# Mutations in a nanobody designed against a DNA-binding response regulator

The target was a DNA-binding response regulator from Betaproteobacteria.

Target sequence: MQTIVPQALLIIDDHPVYREALAEILLKQFSTLGIDIKTASNANDGITLVDASEKNWVILLDVLMPGLNGLAGIKVFKQKHSVAHVVSISGLDTQIWEPKVVAAGATLFLSKNYTSLNIFQKLKPLFEDFQSNKAQSVAIEDHKLRLTQRQLEVLQLIALGHPNKIIADYLDIKEQTVKIHINQIFKELRVFNRTQAVLKAQKHQLLTAENVVSNHTP

Starting nanobody sequence (numbered sequentially, not by an antibody scheme): QVQLQESGGGLVQPGGSLRLSCSASGSLSGINIVGWYRQALGKQRELVANILSNGLKLYIDSVKGRFTISRDNAKNMVYLQMNSLKPEDTAVYFCNARRYIPDRKPRREDYWGQGTQVTVSS

Computed backbone of the complex, before any changes:
Amino acid sequence: MQTIVPQALLIIDDHPVYREALAEILLKQFSTLGIDIKTASNANDGITLVDASEKNWVILLDVLMPGLNGLAGIKVFKQKHSVAHVVSISGLDTQIWEPKVVAAGATLFLSKNYTSLNIFQKLKPLFEDFQSNKAQSVAIEDHKLRLTQRQLEVLQLIALGHPNKIIADYLDIKEQTVKIHINQIFKELRVFNRTQAVLKAQKHQLLTAENVVSNHTP
Amino acid sequence: QVQLQESGGGLVQPGGSLRLSCSASGSLSGINIVGWYRQALGKQRELVANILSNGLKLYIDSVKGRFTISRDNAKNMVYLQMNSLKPEDTAVYFCNARRYIPDRKPRREDYWGQGTQVTVSS
Repeated sequence: MQTIVPQALLIIDDHPVYREALAEILLKQFSTLGIDIKTASNANDGITLVDASEKNWVILLDVLMPGLNGLAGIKVFKQKHSVAHVVSISGLDTQIWEPKVVAAGATLFLSKNYTSLNIFQKLKPLFEDFQSNKAQSVAIEDHKLRLTQRQLEVLQLIALGHPNKIIADYLDIKEQTVKIHINQIFKELRVFNRTQAVLKAQKHQLLTAENVVSNHTP
Repeated sequence: QVQLQESGGGLVQPGGSLRLSCSASGSLSGINIVGWYRQALGKQRELVANILSNGLKLYIDSVKGRFTISRDNAKNMVYLQMNSLKPEDTAVYFCNARRYIPDRKPRREDYWGQGTQVTVSS
């Protein structure tokens, strides 16, 4: 039911220098892909723009703004049928804020410390993977999970709560290689973050809680 | 440090059941992951089921609902109950224990048994 083909990006940030600089660079990068770029200085103006539009959107939302912002803004945009993804962006501490925005429905959390090119690279798959998933969306519910043995190892370490650097050390591989495995796991599970990956694996009974029922056999 | 020995393999008809046992020398209490792998003729060894130290159990899709992994820390035993066996379950089954060492040089240590043959004849 949630098959939305995003055609446009809306940047919502109340800081005009940052908003305009980011929009200029992303317009150059995304125009070659046919993706429209719009901006708004606040969430209410962003809501008005989305509601008046016939397009489907990815929303890039600053976490700290006056008015409707942060977690509440994520929820408002996620309820709209024309919004495929809400991506939060902030100068705030990623370790503290990423779990909060993801729990509120954000697809990604991006740091304002990233370069505009890095922001483009993080956003680009949201338009490309959706197009690839559109071709496969009818078969998604019937597809069995196909994780490699290394991907299963990485998933287990994620489920044990280990950060990427520790996973890399335990497996004697580079942290960049761990990030590649994690992205492949996310693609196979059709999720966007570690918390979703563990929950999705539990839903598919790839991971299960300890079997207490077997201890009560009469 | 940890030595593992499997038992309980054998020949069984399709639809039958087997219970594999793995005995450990030394304590399993410090082990982060314990479980079973299998290797069919001409194929690479694959994970079947694991128990993680936080209590989660992992099963590959082809065995979920049919296989149950359990452990008995007091007896230093790990079990794999295999029900509704199919010809494609034919393989050598290996017990594995895995420890993650969190010291200055974090590393993984694996301990393997020698394997037990399971044959499901059609």

All structures and outcomes described here were computed predictions, and none was measured experimentally.

## Design 1: R107T

Versus the starting nanobody, which served as the first parent, R107T was predicted to be the weaker binder. Arg107 in the binder's CDR3 had only grazed target Asp169 and Tyr170, yet the mutant could not be placed reliably on the target. Losing a positive charge near Asp169 may have mattered, but such light contacts explained little.

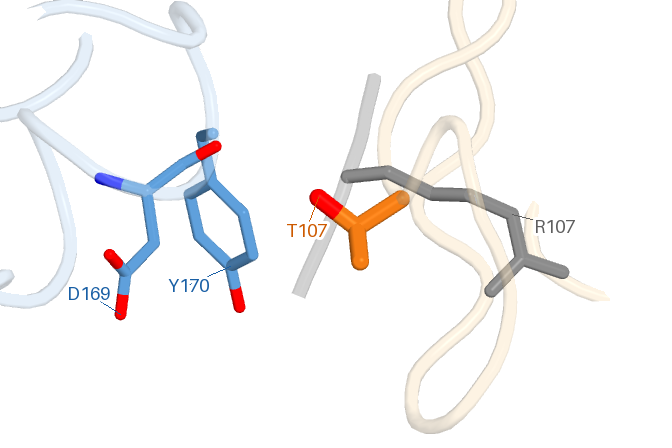
R107T overlaid on the parent pose, with the old side chain in gray, the new one in orange and target Asp169 and Tyr170 in blue. The close-ups each come from a single predicted structure, whose polar contacts are dashed; the discussion ignores those that don't recur across predictions.

## Design 2: K57I+L58E

Predicted affinity declined with K57I+L58E. In the parent's CDR2, Lys57 formed a backbone hydrogen bond with target Thr208, and Leu58 rested against target Leu152, Gln156 and Leu207. The mutant's binding mode was uncertain. A carboxylate probably suited that largely nonpolar patch poorly, although the mutations were not tested separately.

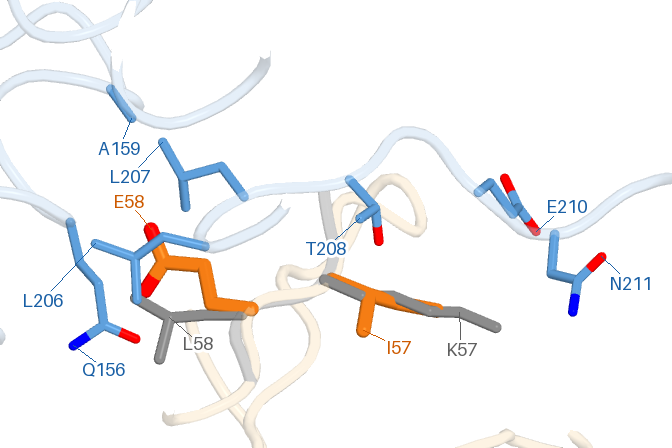
K57I+L58E overlaid on the parent pose, near target Gln156, Leu207 and Thr208.

## Design 3: N54W+R107F

N54W+R107F was expected to make binding less potent than the parent's. Asn54 in CDR2 had hydrogen-bonded to the backbone of target Ala159 and touched Leu160, while binder Arg107 lay at the interface edge. No dependable pose emerged. A bulky indole was unlikely to reproduce the amide's bond, but replacing Arg107 had already proved costly alone.

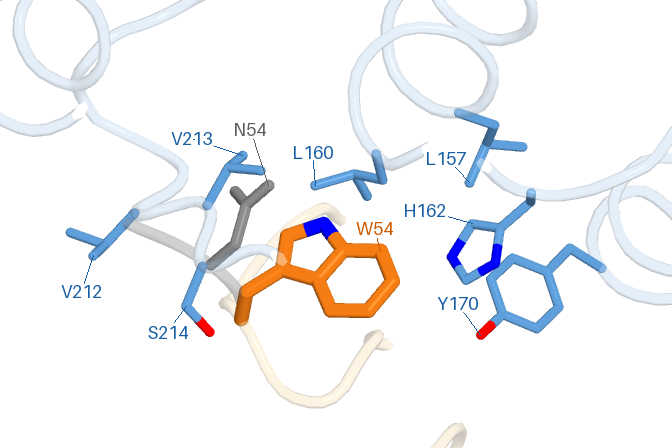
N54W with target residues including Leu157, Leu160 and His162.

## Design 4: L56I+Y100K

Against the parent, L56I+Y100K was modelled as the weaker binder. Leu56 in CDR2 had contacted target Ala209, and Tyr100 in CDR3 had lain against target Leu157 and Tyr170. The mutant had no well-defined placement. Exchanging a packed ring for a flexible cation seemed the likelier cause, though it was not isolated.

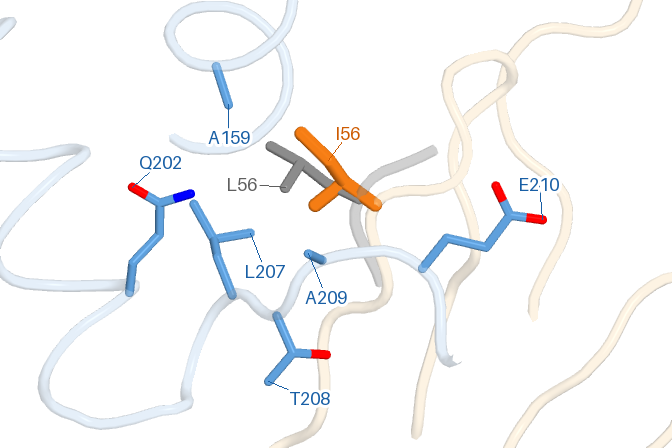
L56I overlaid on the parent pose, near target Ala159, Gln202 and Ala209.

## Design 5: L56K+R108L

Computed affinity fell below the parent's with L56K+R108L. The mutations put a charge where binder Leu56 had met target Ala209 and removed the CDR3 arginine that formed a salt bridge with target Glu153. Either could have contributed, and the resulting complex was too uncertain to inspect.

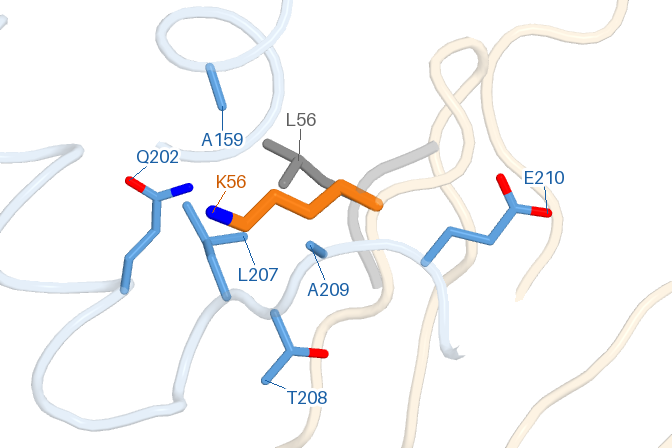
L56K overlaid on the parent pose, near target Gln202, Ala209 and Glu210.

## Design 6: L52Y+K57E

L52Y+K57E was predicted to render the nanobody less potent at binding. Leu52 in CDR2 had fitted against target Gln156 and Leu160, and binder Lys57 had paired with the backbone of target Thr208. The mutant's orientation was unresolved. Tyrosine may have crowded the helix, or glutamate may have been repelled by nearby target Glu210.

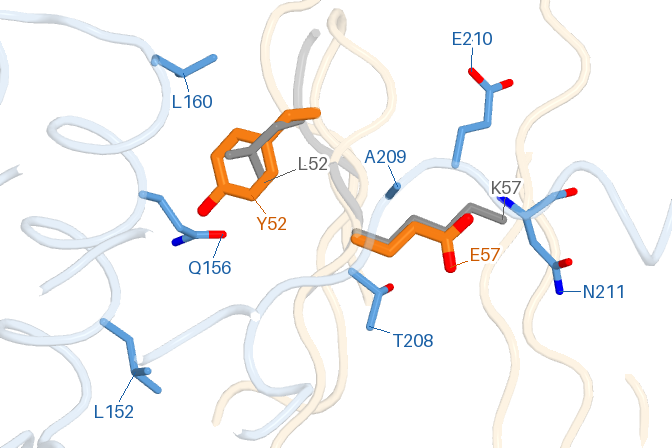
L52Y+K57E overlaid on the parent pose, near target Gln156, Leu160, Thr208 and Glu210.

## Design 7: I33K+Y100R

The I33K+Y100R design was expected to bind more weakly than the parent. Ile33 in CDR1 had covered target Gln156 and Leu160, and binder Tyr100 had covered target Leu157 and Tyr170. No reliable complex was obtained. Both mutations brought charge onto a mostly hydrophobic helical surface, a plausible shared liability.

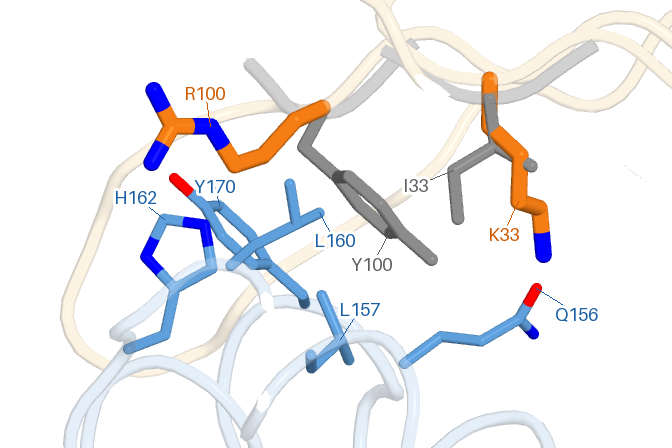
I33K+Y100R overlaid on the parent pose, near target Gln156, Leu157, Leu160 and Tyr170.

## Design 8: Y59V

Predicted affinity improved greatly with Y59V, and this design became the parent. Val59 in CDR2 kept the main-chain hydrogen bond that tyrosine had made with target Leu206, while framework Arg71 gained a salt bridge to target Glu210. Because β-branched valine favors extended backbones, it may have steadied the pairing of CDR2 with the target strand.

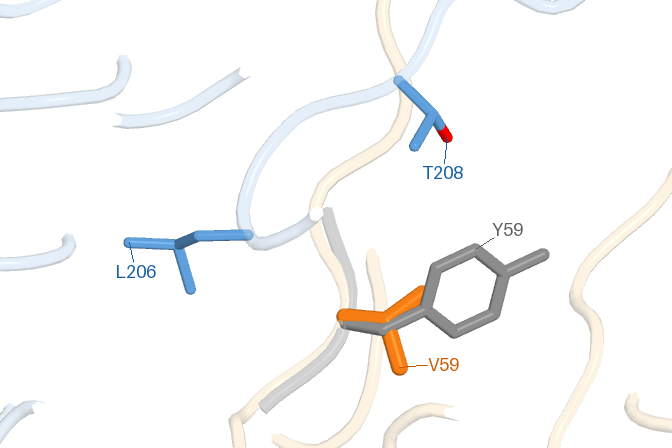
Y59V with target Leu206 and Thr208.

## Design 9: K57L+D103G

K57L+D103G was computed to make binding more potent, and both mutations were carried forward. Like lysine, binder Leu57 bonded to the backbone of target Thr208 and leaned on Glu210. CDR3 position 103 made no persistent target contact before or after. These unchanged contacts neither explained the gain nor showed which mutation produced it.

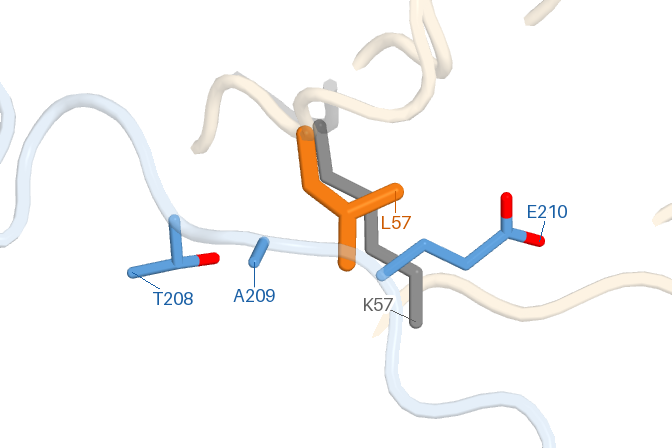
K57L with target Thr208, Ala209 and Glu210.

## Design 10: I51H

Versus the new parent, I51H was predicted to be the weaker binder. Ile51 in CDR2 had only brushed target Glu210. Histidine hydrogen-bonded to that residue, but the salt bridge from binder Arg71 disappeared, suggesting that the new bond displaced a more valuable interaction.

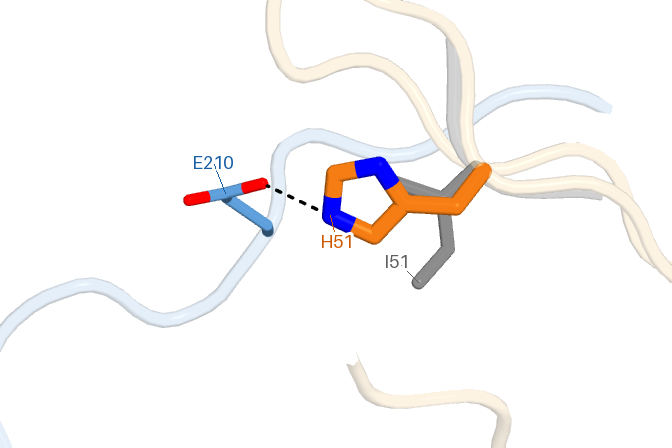
I51H with target Glu210.

## Design 11: L57H

Modelled affinity dropped sharply with L57H. Binder His57 retained the backbone bond to target Thr208 but no longer lay against Glu210, and the salt bridge from binder Arg71 was again lost. An aliphatic segment, which both lysine and leucine offered, may have helped hold Glu210 in position.

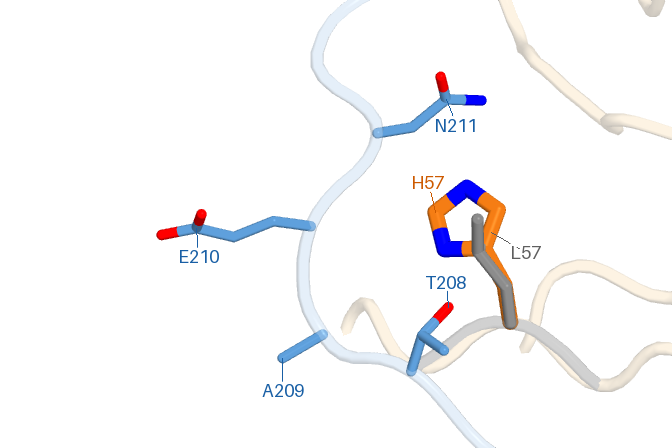
L57H with target Thr208, Ala209, Glu210 and Asn211.

## Design 12: G55S

G55S was expected to leave binding far less potent than the parent's. Gly55 in CDR2 had made a main-chain hydrogen bond with target Glu210, and the mutant could not be positioned with confidence. The turn may have needed backbone angles that favor glycine, or lacked room for a side chain.

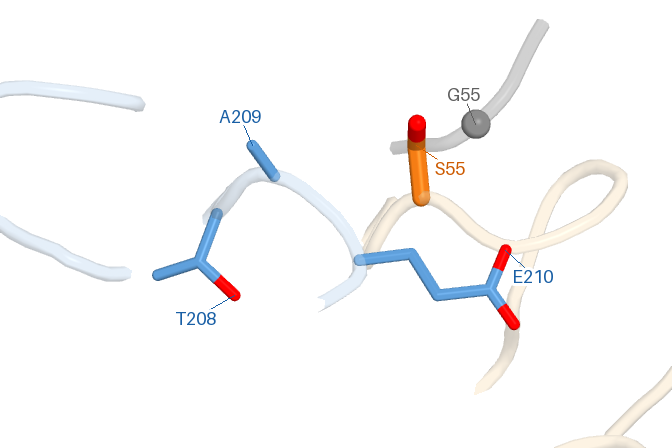
G55S overlaid on the parent pose, near target Thr208, Ala209 and Glu210.

## Design 13: L56F

The L56F design was predicted to bind about as well as the parent and was not retained. Binder Leu56 had made only glancing contacts, whereas phenylalanine settled against target Ala159, Val198, Gln202 and Leu207. The site accommodated a ring, but the added packing brought no evident benefit.

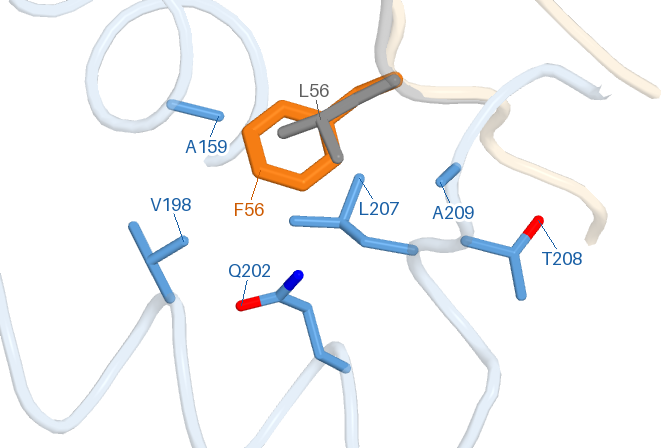
L56F with target residues including Ala159, Val198, Gln202 and Leu207.

## Design 14: I51T+L58Y

Computed affinity declined steeply with I51T+L58Y. Binder Thr51 gained a hydrogen bond to target Glu210. Binder Tyr58 still touched target Leu206 but exchanged Gln156 and Leu207 for Leu152. The nanobody shifted, separating its Ile33 from target Leu160 and its framework Leu47 from target Gln149 and Leu152. The larger ring may have pried at the interface, although a contribution from I51T could not be excluded.

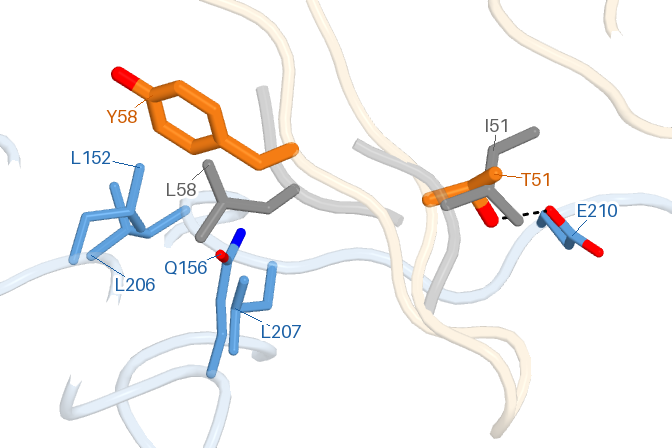
I51T+L58Y with target Leu152, Gln156, Leu206, Leu207 and Glu210.

## Design 15: L57P+L58G

L57P+L58G was predicted to make binding much less potent. In the parent, Leu57 paired with target Thr208, and Leu58 nestled among target Gln156, Leu206 and Leu207. The mutant yielded no trustworthy pose. Proline lacks a backbone amide hydrogen and glycine lacks a side chain, so both strand pairing and packing probably suffered.

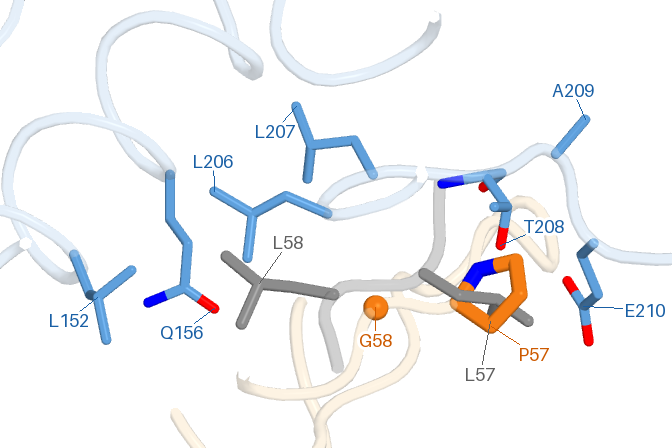
L57P+L58G overlaid on the parent pose, near target Gln156, Leu206, Leu207 and Thr208.

## Design 16: L28I+R98Q

Versus the parent, L28I+R98Q was modelled as the stronger binder and replaced it. CDR1 position 28 had no stable target contact with either side chain. In CDR3, Arg98 had scarcely reached target Glu153, whereas Gln98 hydrogen-bonded to target Tyr170, against which binder Arg108 now also rested. This pointed to R98Q, but its effect was not isolated.

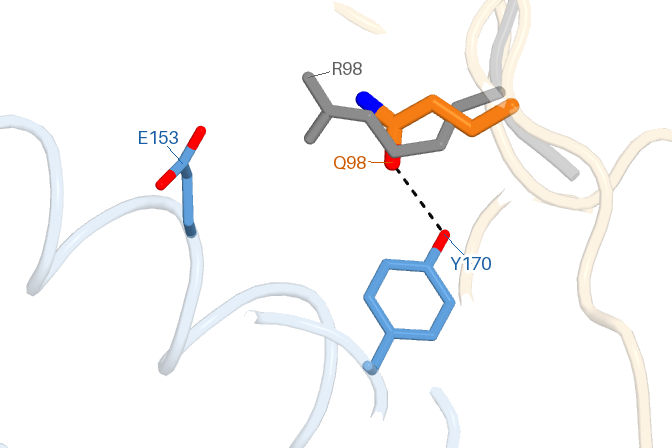
R98Q with target Glu153 and Tyr170.

## Design 17: Y100F

Predicted affinity was essentially unchanged by Y100F, so the parent was kept. The binder's ring stayed on target Tyr170 and traded contact with Ile166 for Leu157. The hydroxyl therefore appeared dispensable.

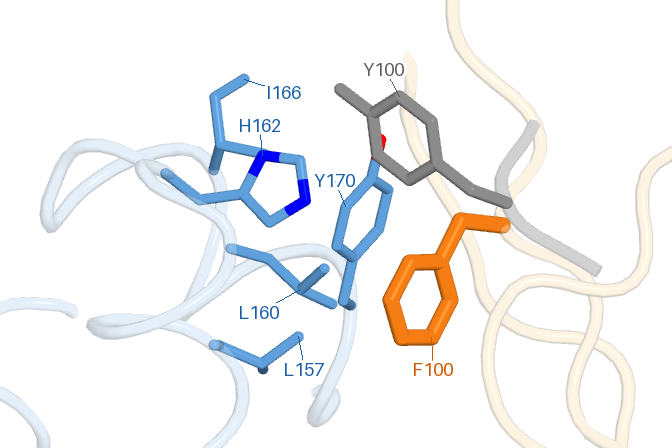
Y100F with target residues including Leu157, Ile166 and Tyr170.

## Design 18: G30S+Y100F

G30S+Y100F was expected to leave binding about as potent as the parent's and was not adopted. Neither glycine nor serine at CDR1 position 30 engaged the target consistently. Binder Phe100 met target Leu157, Leu160 and Tyr170 while leaving Ile166, again suggesting that either ring served.

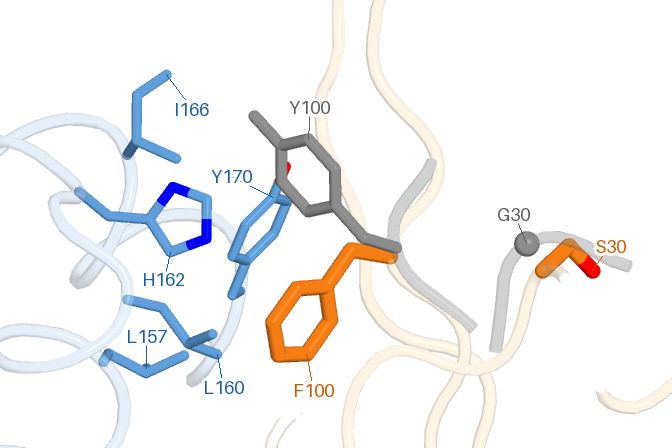
G30S+Y100F with target residues including Leu157, Leu160 and Tyr170.

## Final design: L28I+K57L+Y59V+R98Q+D103G

Design 16 was the best overall, with a confidently modelled interface and much stronger predicted binding than the starting nanobody.

Final sequence: QVQLQESGGGLVQPGGSLRLSCSASGSISGINIVGWYRQALGKQRELVANILSNGLLLVIDSVKGRFTISRDNAKNMVYLQMNSLKPEDTAVYFCNAQRYIPGRKPRREDYWGQGTQVTVSS

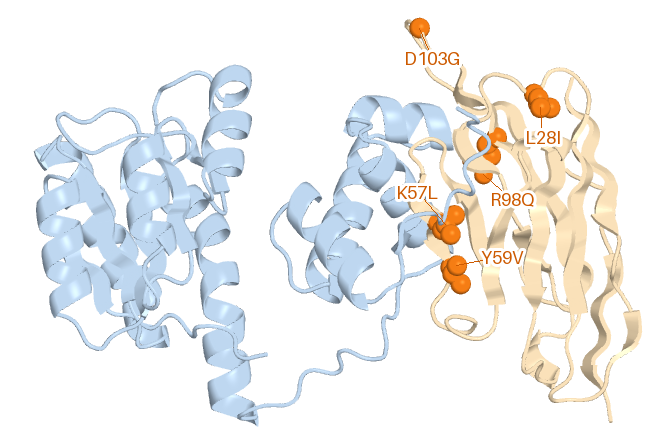
The final complex, with the target in pale blue, the binder in pale orange and side chains differing from the start as orange spheres.

The predictions favored a binder whose CDR2 backbone paired with the target, through Gly55, Leu57 and Val59 opposite target Glu210, Thr208 and Leu206. The preferred side chains were none at 55, an aliphatic one at 57 and valine over tyrosine at 59, with binder Arg71 free to reach target Glu210.

Against the target helices, the favored design used medium-sized aliphatic residues: Ile33 and Leu52 on target Gln156 and Leu160, Leu47 on target Leu152, and Leu58 between helix and strand. Binder amides Asn50, Asn54 and Gln98 supplied hydrogen bonds to target Gln156, Ala159 and Tyr170, respectively. Tyrosine or phenylalanine suited binder position 100, which in the final design joined Pro106 and Arg108 over target Ile166, Asp169 and Tyr170.

In the binder, the predictions disfavored histidine at 51 or 57, serine at 55 and threonine at 107. On the weaker evidence of paired mutations, they also argued against charges at 33, 58 or 100, tyrosine at 52 or 58, proline at 57 and glycine at 58. Added hydrogen bonds or packing were not enough in themselves, particularly when existing contacts were lost.